# Antibody Fv variants against a PIN domain-containing protein

The target, a PIN domain-containing protein from the Terrabacteria group: MTVLNAIVDTDVFSCVYVLPRGSDPRTAGWTDALADRRVIISFQTRAEILGGARQKGWGAPRINRLQEILARTPTIHSDNDVVDAYVHLSAECREVGHPLHEKIHTADRWIAACAIAKGVELFSGDAIFHGVPNLNVHS

The starting Fv: VH: QVQLVQSGAEVKKPGASVKVSCKAFGYTFTDYFIHWVRQAPGQGLEWVGWIGPEYDVAKYAQKFQGRVTMTRDTSISTAYMELSRLRSDDTAVYYCARAKGSGYKSALDVWGQGTMVTVSS VL: DIQMTQSPSSVSASVGDRVTIACRASQDIRKYLNWYQQRPGKAPQLLIYAASTLRSGVPSRFSGSGSGTDFTLTINSLQPEDFATYYCQQTFSTVYTFGGGTKLEIK

Modelled complex:
């Protein structure tokens, strides 16, 4: 049996792998949905997680634990294929009026671009990803 | 030179399985999706599915779901398509082809020579 | 699955003629459409992607147009090597589909 990869957005990654148990009622549902999947994150999610921890003033032991989790989590980086996917996605969303083109959604647009470029299914509960061409979303 | 070279013709009985290989030359194998497309004698092209460049992601046409498995071995730049529970209407030439991405980039710019699979009792 | 319907299924034409081949999608696929040429006994070859963009090296007598559900491949001033079967393909969904093909025959 092939274990398929899945990219998760920042919220899903946080509630399943980073936040304390019981912090989010959605955790059990996402854990079940990801049970047979190898979890991947985007470089954007990596930055958001680390940035959030710094902004919330996490102490060194908690930061070190987070770094350990991130070190064993495969990451899609902004290679040429991801950048090309981002550029096309930005233009296409603007042409059709999809809100993902808006500056305030730049982080989500990078996450979507990673998923599209590598053909990996995105796990997210965010409605912003609905209706995006070539994006395979598990919500 | 960029090319895809497929395994040789196969003759199979109904109920058997077939595994066709597609070896890539002259490009970075992990940069491209590999698609499989079949063509029954005298008929049109039929898309079977694709396997992604990385991350063991594959997608199949609904009619093949449950009977087809697409895999790849990046150490030898080779993609595979295995079709099980063969029946006579699976008789076709099976092509592999590459695409540099999904969606608007999913253009099959290099094709293998095709592999004839004949299913007969 | 998105159904792709090509018309006509075959057409006879002479060298120098203009030929138009139609492809219709069962839903709006924007510009996510490719055209392929297949000569007898050969693998298909990409002509056009994204509805209207010619692949490098494809002669300028080939052109593609359309958006949404209705697409057209036009061949101006047919040459002997253009007699082949032509297929459209949608790439809008992650499950792709081909049209039934249009055979272009010499008159």
């Amino acid at each position: 049996m092939t274990v398929l990869n899945a990219i998760v957005d920042t919220d899903v990654f946080s509630c399943v792998y980073v936040l304390p148990r019981g912090s989010d009622p959605r955790t059990a549902g996402w854990t079940d949905a990801l049970a047979d999947r190898r979890v991947i994150i985007s470089f954007q999610t990596r930055a958001e997680i680390l940035g959030g921890a710094r902004q919330k003033g996490w102490g060194a032991p908690r930061i070190n634990r987070l770094q350990e989790i991130l070190a064993r989590t495969p990451t899609i980086h902004s290679d040429n294929d991801v950048v090309d996917a981002y550029v096309h996605l930005s233009a296409e969303c603007r042409e059709v009026g999809h809100p993902l083109h808006e500056k305030i959604h730049t982080a989500d647009r990078w996450i979507a671009a990673c998923a599209i470029a590598k053909g990996v299914e995105l796990f997210s509960g965010d409605a912003i990803f609905h209706g995006v061409p070539n994006l395979n979303v598990h919500s | 030179q960029v090319q895809l070279v497929q395994s040789g013709a196969e003759v199979k009985k109904p109920g058997a399985s077939v595994k066709v290989s597609c070896k890539a030359f002259g490009y970075t194998f992990t940069d491209y999706f590999i698609h499989w497309v079949r063509q029954a004698p005298g008929q049109g092209l039929e898309w079977v599915g694709w396997i992604g460049p990385e991350y063991d992601v594959a997608k199949y046409a609904q009619k093949f779901q449950g009977r087809v498995t697409m895999t790849r071995d990046t150490s030898i730049s080779t993609a595979y398509m295995e079709l099980s529970r063969l029946r006579s209407d699976d008789t076709a030439v099976y092509y592999c082809a590459r695409a540099k991405g999904s969606g608007y980039k999913s253009a099959l710019d290099v094709w293998g020579q095709g592999t004839m699979v004949t299913v007969s009792s | 699955d998105i159904q792709m319907t090509q018309s006509p299924s075959s057409v006879s034409a002479s060298v120098g003629d203009r030929v138009t081949i139609a492809c219709r999608a069962s839903q709006d696929i924007r510009k996510y459409l490719n055209w392929y040429q297949q000569r007898p006994g050969k693998a298909p070859q990409l002509l056009i992607y994204a509805a209207s963009t010619l692949r490098s090296g494809v002669p300028s007598r080939f052109s593609g147009s359309g958006s949404g559900t209705d697409f057209t491949l036009t061949i101006n001033s047919l040459q002997p090597e253009d007699f082949a079967t032509y297929y459209c393909q949608q790439t809008f969904s992650t499950v792709y589909t081909f049209g039934g093909g249009t055979k272009l025959e010499i008159k």

The site spanned helices and neighbouring loops. VH covered the target's Ile116 to Val120 stretch, a patch around Asn5, Ile40 and Ile76, and the helix bearing Asp81, Asp84 and His88. VL met Glu92 and Val96 farther along that helix, and the loop containing Pro133 and Asn134.

Antibody residues are marked VH or VL and numbered sequentially along each chain; unmarked residues belong to the target. All structures and binding outcomes here were computed, not measured.

## VH phenylalanine 33 to leucine

Changing VH phenylalanine 33 to leucine in CDR-H1 was predicted to diminish binding sharply, so the starting design remained the reference. The ring had rested on Gly119, and the variant could not be placed reliably on the target. Glycine leaves its backbone exposed, and a flat ring probably covered that surface better than branched leucine could.

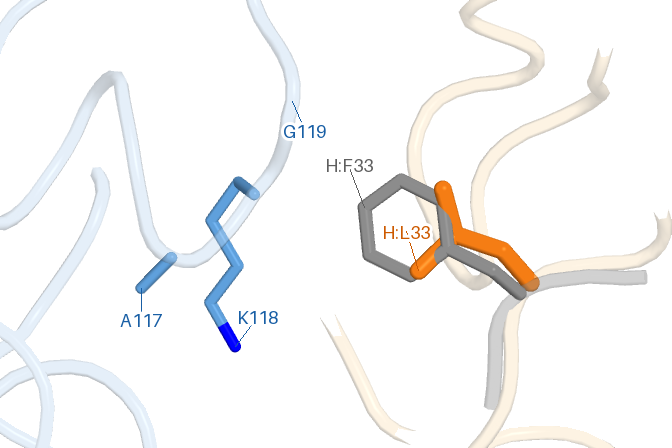
VH phenylalanine 33 (gray) to leucine (orange), with the target's Ala117, Lys118 and Gly119 in blue. Dashes in these pictures mark polar contacts in a single prediction; the description keeps to bonds found in a majority of the models.

## VL tyrosine 32 to lysine

The substitution of VL tyrosine 32 to lysine in CDR-L1 ranked far lower and was dropped. Tyrosine had both packed against Glu92 and hydrogen-bonded to it. Lysine might seem a natural partner for glutamate, yet no dependable binding geometry emerged, suggesting that a flexible positive charge could not replace the ring and its firmly positioned hydroxyl.

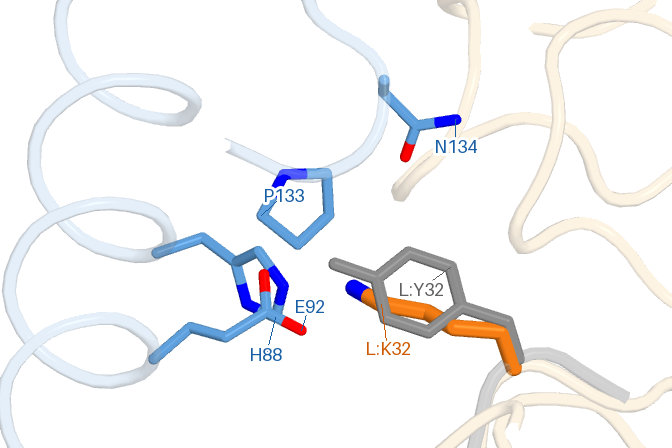
VL tyrosine 32 to lysine, overlaid on the earlier design's pose, with the target's His88, Glu92, Pro133 and Asn134.

## VL arginine 30 to lysine

Predicted binding diminished steeply on changing VL arginine 30 to lysine, also in CDR-L1, and arginine stayed. It had formed a salt bridge with Glu92 and lain against both Glu92 and Val96. The variant's placement was uncertain despite the conserved charge, so arginine's longer reach or broad guanidinium group probably mattered.

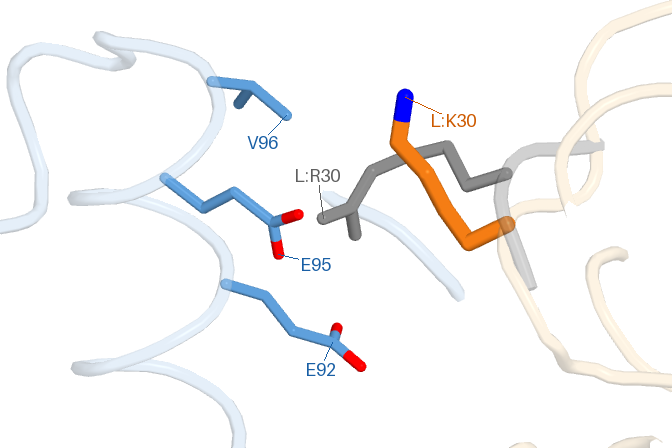
VL arginine 30 to lysine, near the target's Glu92, Glu95 and Val96.

## VH tyrosine 104 to valine

In CDR-H3, VH tyrosine 104 to valine ranked much lower and was set aside. Tyrosine had packed against His88 on the target's helix. Short, branched valine plausibly could not reach the histidine ring, although the modelled complex was too uncertain to show this.

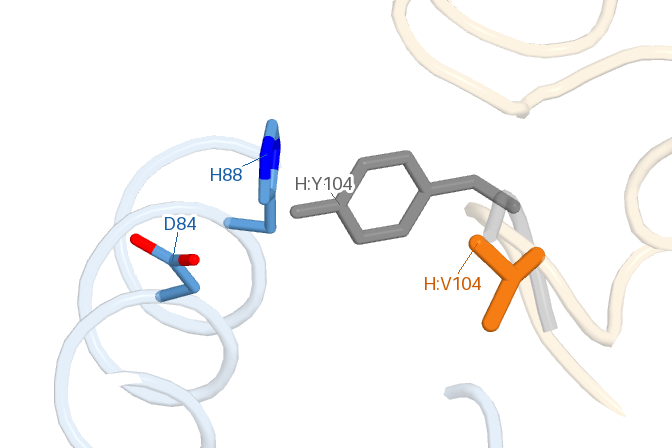
VH tyrosine 104 to valine, beside the target's Asp84 and His88.

## VL phenylalanine 92 to asparagine

Taking VL phenylalanine 92 to asparagine in CDR-L3 was predicted to diminish binding greatly, leaving the reference unchanged. The ring had covered Pro133 while the residue's backbone hydrogen-bonded to Asn134. The variant had no trustworthy docked arrangement. Since asparagine could in principle make the same backbone bond, lost packing on proline was the likelier cause.

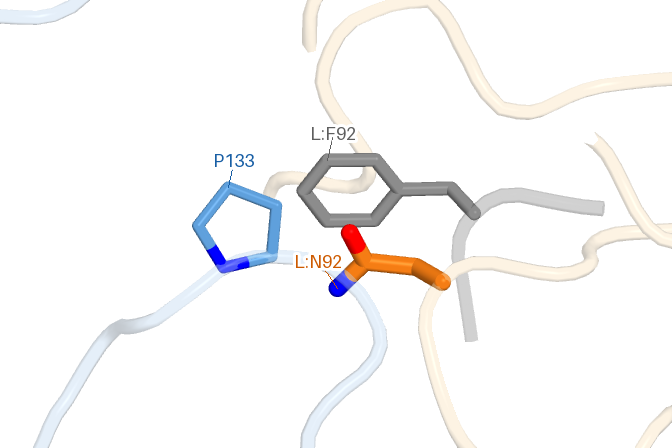
VL phenylalanine 92 to asparagine, with the target's Pro133.

## VH aspartate 31 to serine

The change of VH aspartate 31 to serine in CDR-H1 was predicted to boost binding, and this variant became the reference. Aspartate had held a negative charge close to Asp81, whereas serine hydrogen-bonded to it. Elsewhere, VH Pro53 gained packing on Lys118 and VL Tyr32 on Pro133, while VH Ser102 lost its hydrogen bond to the Ile116 backbone. Trading repulsion for a hydrogen bond was the simplest explanation for the gain.

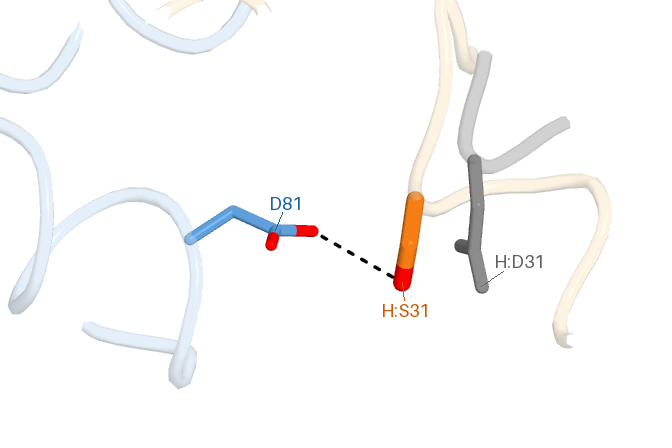
VH aspartate 31 to serine, next to the target's Asp81.

## VH lysine 59 to serine

Against this new reference, VH lysine 59 to serine in CDR-H2 ranked lower and was not kept. Lysine had only grazed Asn136, and serine made no consistent contact. VH Val57 picked up packing on Asn5, but VH Pro53 lost its contact with Lys118. The direct contacts did not explain the decline, which may have reflected a shift in the loop.

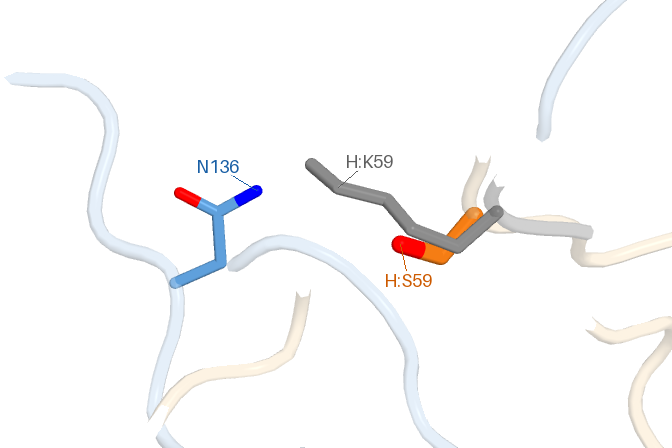
VH lysine 59 to serine, with the target's Asn136.

## VH glycine 101 to asparagine

Changing VH glycine 101 to asparagine in CDR-H3 ranked higher, and the substitution joined VH Ser31 in the reference. Glycine had scarcely reached Ile116 and Ala117. Asparagine hydrogen-bonded to the Ile116 backbone and packed against Ile116 and Asn134, apparently filling unused space with a suitable polar group.

VL Arg30 also gained a hydrogen bond to the Gly131 backbone and packing on Pro133. It gave up a salt bridge with Glu95, and VH Gly103 lost its backbone hydrogen bond to Asn134, but the gains seemed to outweigh these losses.

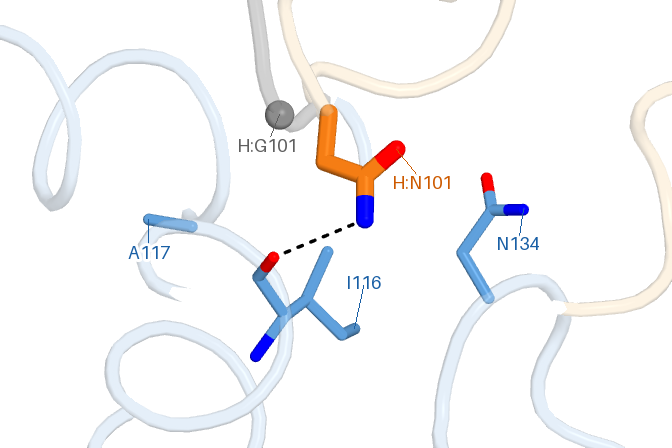
VH glycine 101 to asparagine, among the target's Ile116, Ala117 and Asn134.

## VH serine 31 to aspartate

Returning VH serine 31 to aspartate was predicted to diminish binding, so serine was retained. The hydrogen bond to Asp81 gave way to two neighbouring negative charges. The preference for serine thus held with either glycine or asparagine at VH position 101, supporting the electrostatic explanation.

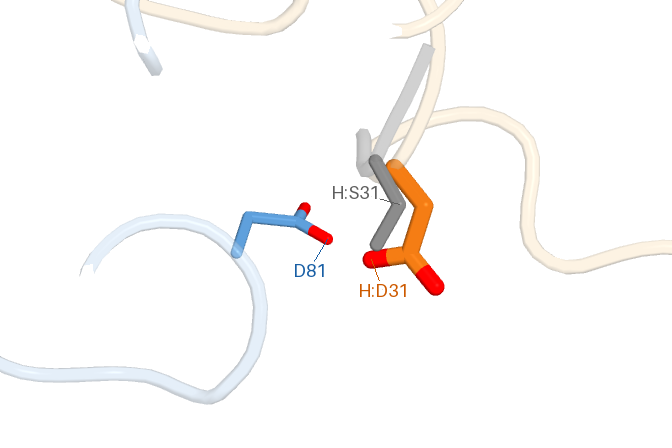
VH serine 31 to aspartate, beside the target's Asp81.

## VH serine 106 to asparagine

A boost in predicted binding followed the change of VH serine 106 to asparagine in CDR-H3, which was carried into the reference. Serine had made only marginal contact with Asn134, and the longer amide side chain formed a hydrogen bond to it. VL Arg30 also gained packing on Glu92, and VL Tyr32 a hydrogen bond to His88, so some of the benefit may have come from better seating of VL.

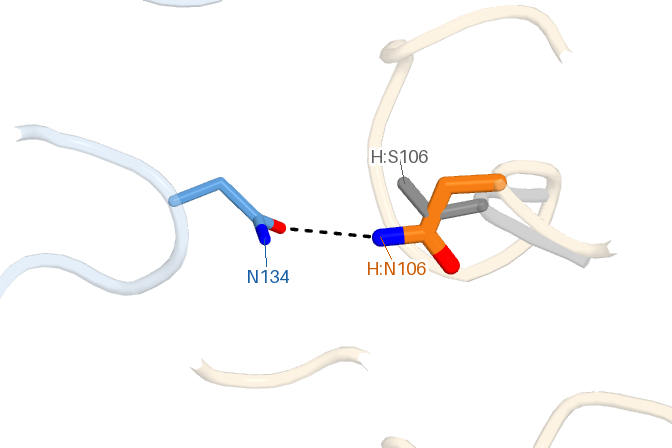
VH serine 106 to asparagine, with the target's Asn134.

## VH asparagine 106 to tyrosine

At the same position, VH asparagine 106 to tyrosine ranked lower, and asparagine stayed. Tyrosine lay against Asn134 without hydrogen-bonding to it, and VH Asn101 lost its own packing on that residue. The position appeared to favor a polar group of intermediate reach, with serine too short and tyrosine too bulky.

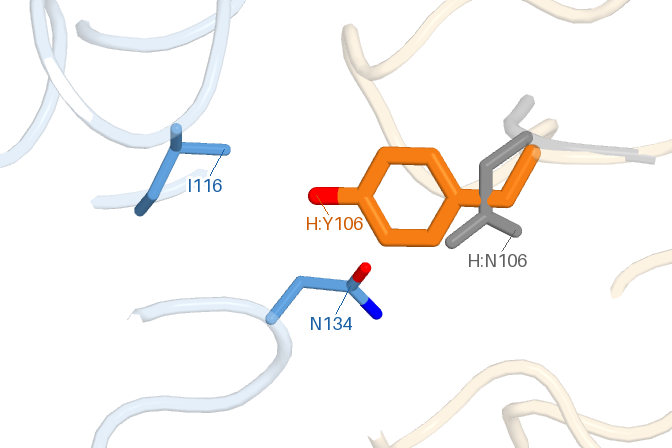
VH asparagine 106 to tyrosine, near the target's Ile116 and Asn134.

## VH tryptophan 50 to glutamine

The CDR-H2 substitution of VH tryptophan 50 to glutamine diminished predicted binding and was discarded. The indole had packed on Gly119, whereas glutamine held no lasting contact with the target. VL Arg30 also lost its hydrogen bond to the Gly131 backbone. As at VH position 33, a broad aromatic face seemed to suit the surface around this glycine.

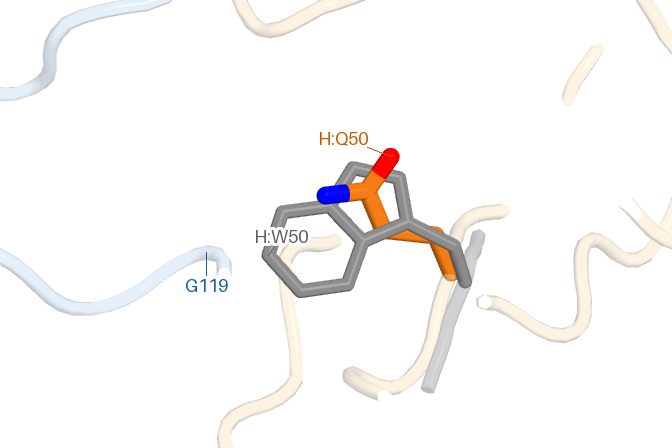
VH tryptophan 50 to glutamine, with the target's Gly119.

## VH valine 57 to serine

Changing VH valine 57 to serine in CDR-H2 left the ranking about level, and the reference kept valine. Serine preserved the packing on Val120 and added a hydrogen bond to the Lys118 backbone, while VH Tyr55 lost its packing on Asn5. The gain and loss may have cancelled.

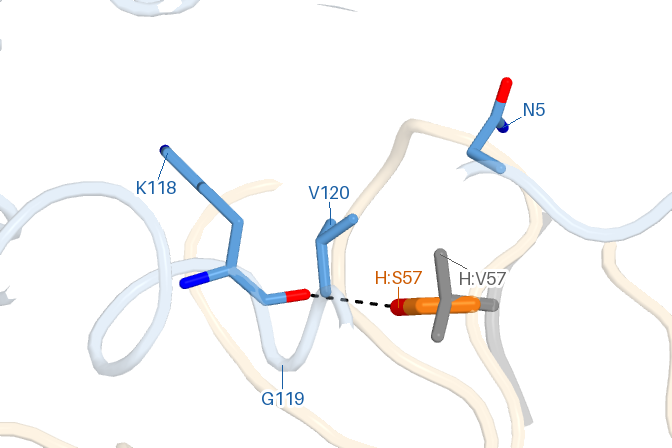
VH valine 57 to serine, with the target's Asn5, Lys118, Gly119 and Val120.

## VL phenylalanine 92 to tyrosine

Predicted binding was essentially unchanged by VL phenylalanine 92 to tyrosine, which was not adopted. Both rings covered Pro133, and the backbone hydrogen bonds with Asn134 persisted. Set beside the earlier asparagine variant, this suggested that the ring was the important feature and the extra hydroxyl was simply tolerated.

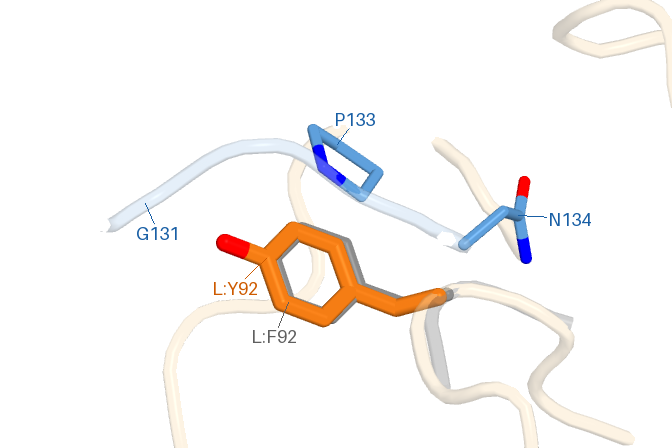
VL phenylalanine 92 to tyrosine, alongside the target's Gly131, Pro133 and Asn134.

## VL threonine 91 to serine

In CDR-L3, VL threonine 91 to serine ranked roughly even with the reference, so threonine remained. Either residue hydrogen-bonded to Asn134 through its own backbone, which presumably explained why removing a side-chain methyl group mattered so little.

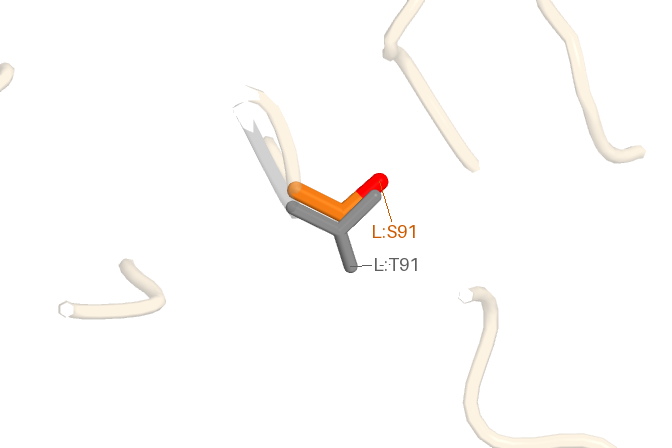
VL threonine 91 to serine, with no target residue near enough to be drawn.

## VH valine 57 to tryptophan

The variant taking VH valine 57 to tryptophan ranked far lower and was not carried forward. Valine had packed only on Val120. Tryptophan touched Leu4, Gly119, Val120 and Glu121 and hydrogen-bonded to the Gly119 backbone, while VH Tyr55 gained packing on Val120. These added contacts did not account for the result. Since valine and serine were both accommodated, the large indole may have crowded or strained the interface.

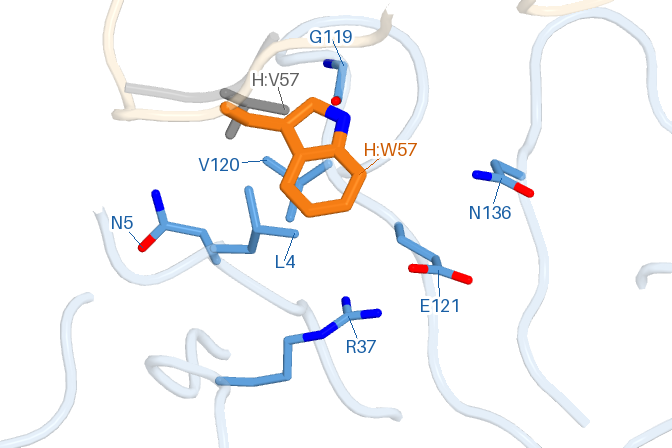
VH valine 57 to tryptophan, with target residues including Leu4, Gly119, Val120 and Glu121.

## The best design and what the target wants

The highest-ranking design: VH: QVQLVQSGAEVKKPGASVKVSCKAFGYTFTSYFIHWVRQAPGQGLEWVGWIGPEYDVAKYAQKFQGRVTMTRDTSISTAYMELSRLRSDDTAVYYCARAKNSGYKNALDVWGQGTMVTVSS VL: DIQMTQSPSSVSASVGDRVTIACRASQDIRKYLNWYQQRPGKAPQLLIYAASTLRSGVPSRFSGSGSGTDFTLTINSLQPEDFATYYCQQTFSTVYTFGGGTKLEIK

It ranked far higher than the start and carried three substitutions, all in VH: aspartate 31 to serine, glycine 101 to asparagine and serine 106 to asparagine. Its interface was predicted with confidence.

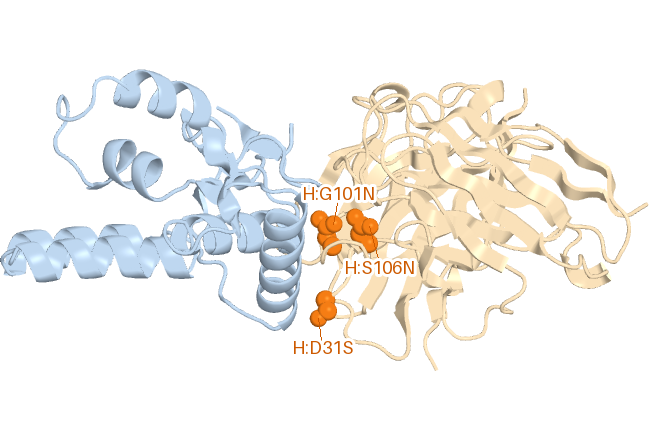
The whole final complex, with the target pale blue, the Fv pale orange and the side chains that differ from the start as orange spheres.

The predictions favored an interface carried by aromatic side chains: VH Phe33 and VH Trp50 over Gly119, VH Tyr104 against His88, VL Tyr32 at Glu92, and phenylalanine or tyrosine at VL position 92 over Pro133. Around these, they favored arginine at VL position 30 for Glu92, a neutral hydrogen-bond donor at VH position 31 opposite Asp81, and asparagines at VH positions 101 and 106 to reach the Ile116 backbone and Asn134. Small residues sufficed at VH position 57 and VL position 91, while lysine was preferred to serine at VH position 59 for unclear reasons.

The predictions disfavored replacing those rings with non-aromatic side chains, exchanging VL Arg30 for lysine, and placing a negative charge beside Asp81. They also disfavored bulky rings at VH positions 57 and 106, even when a ring touched more of the target.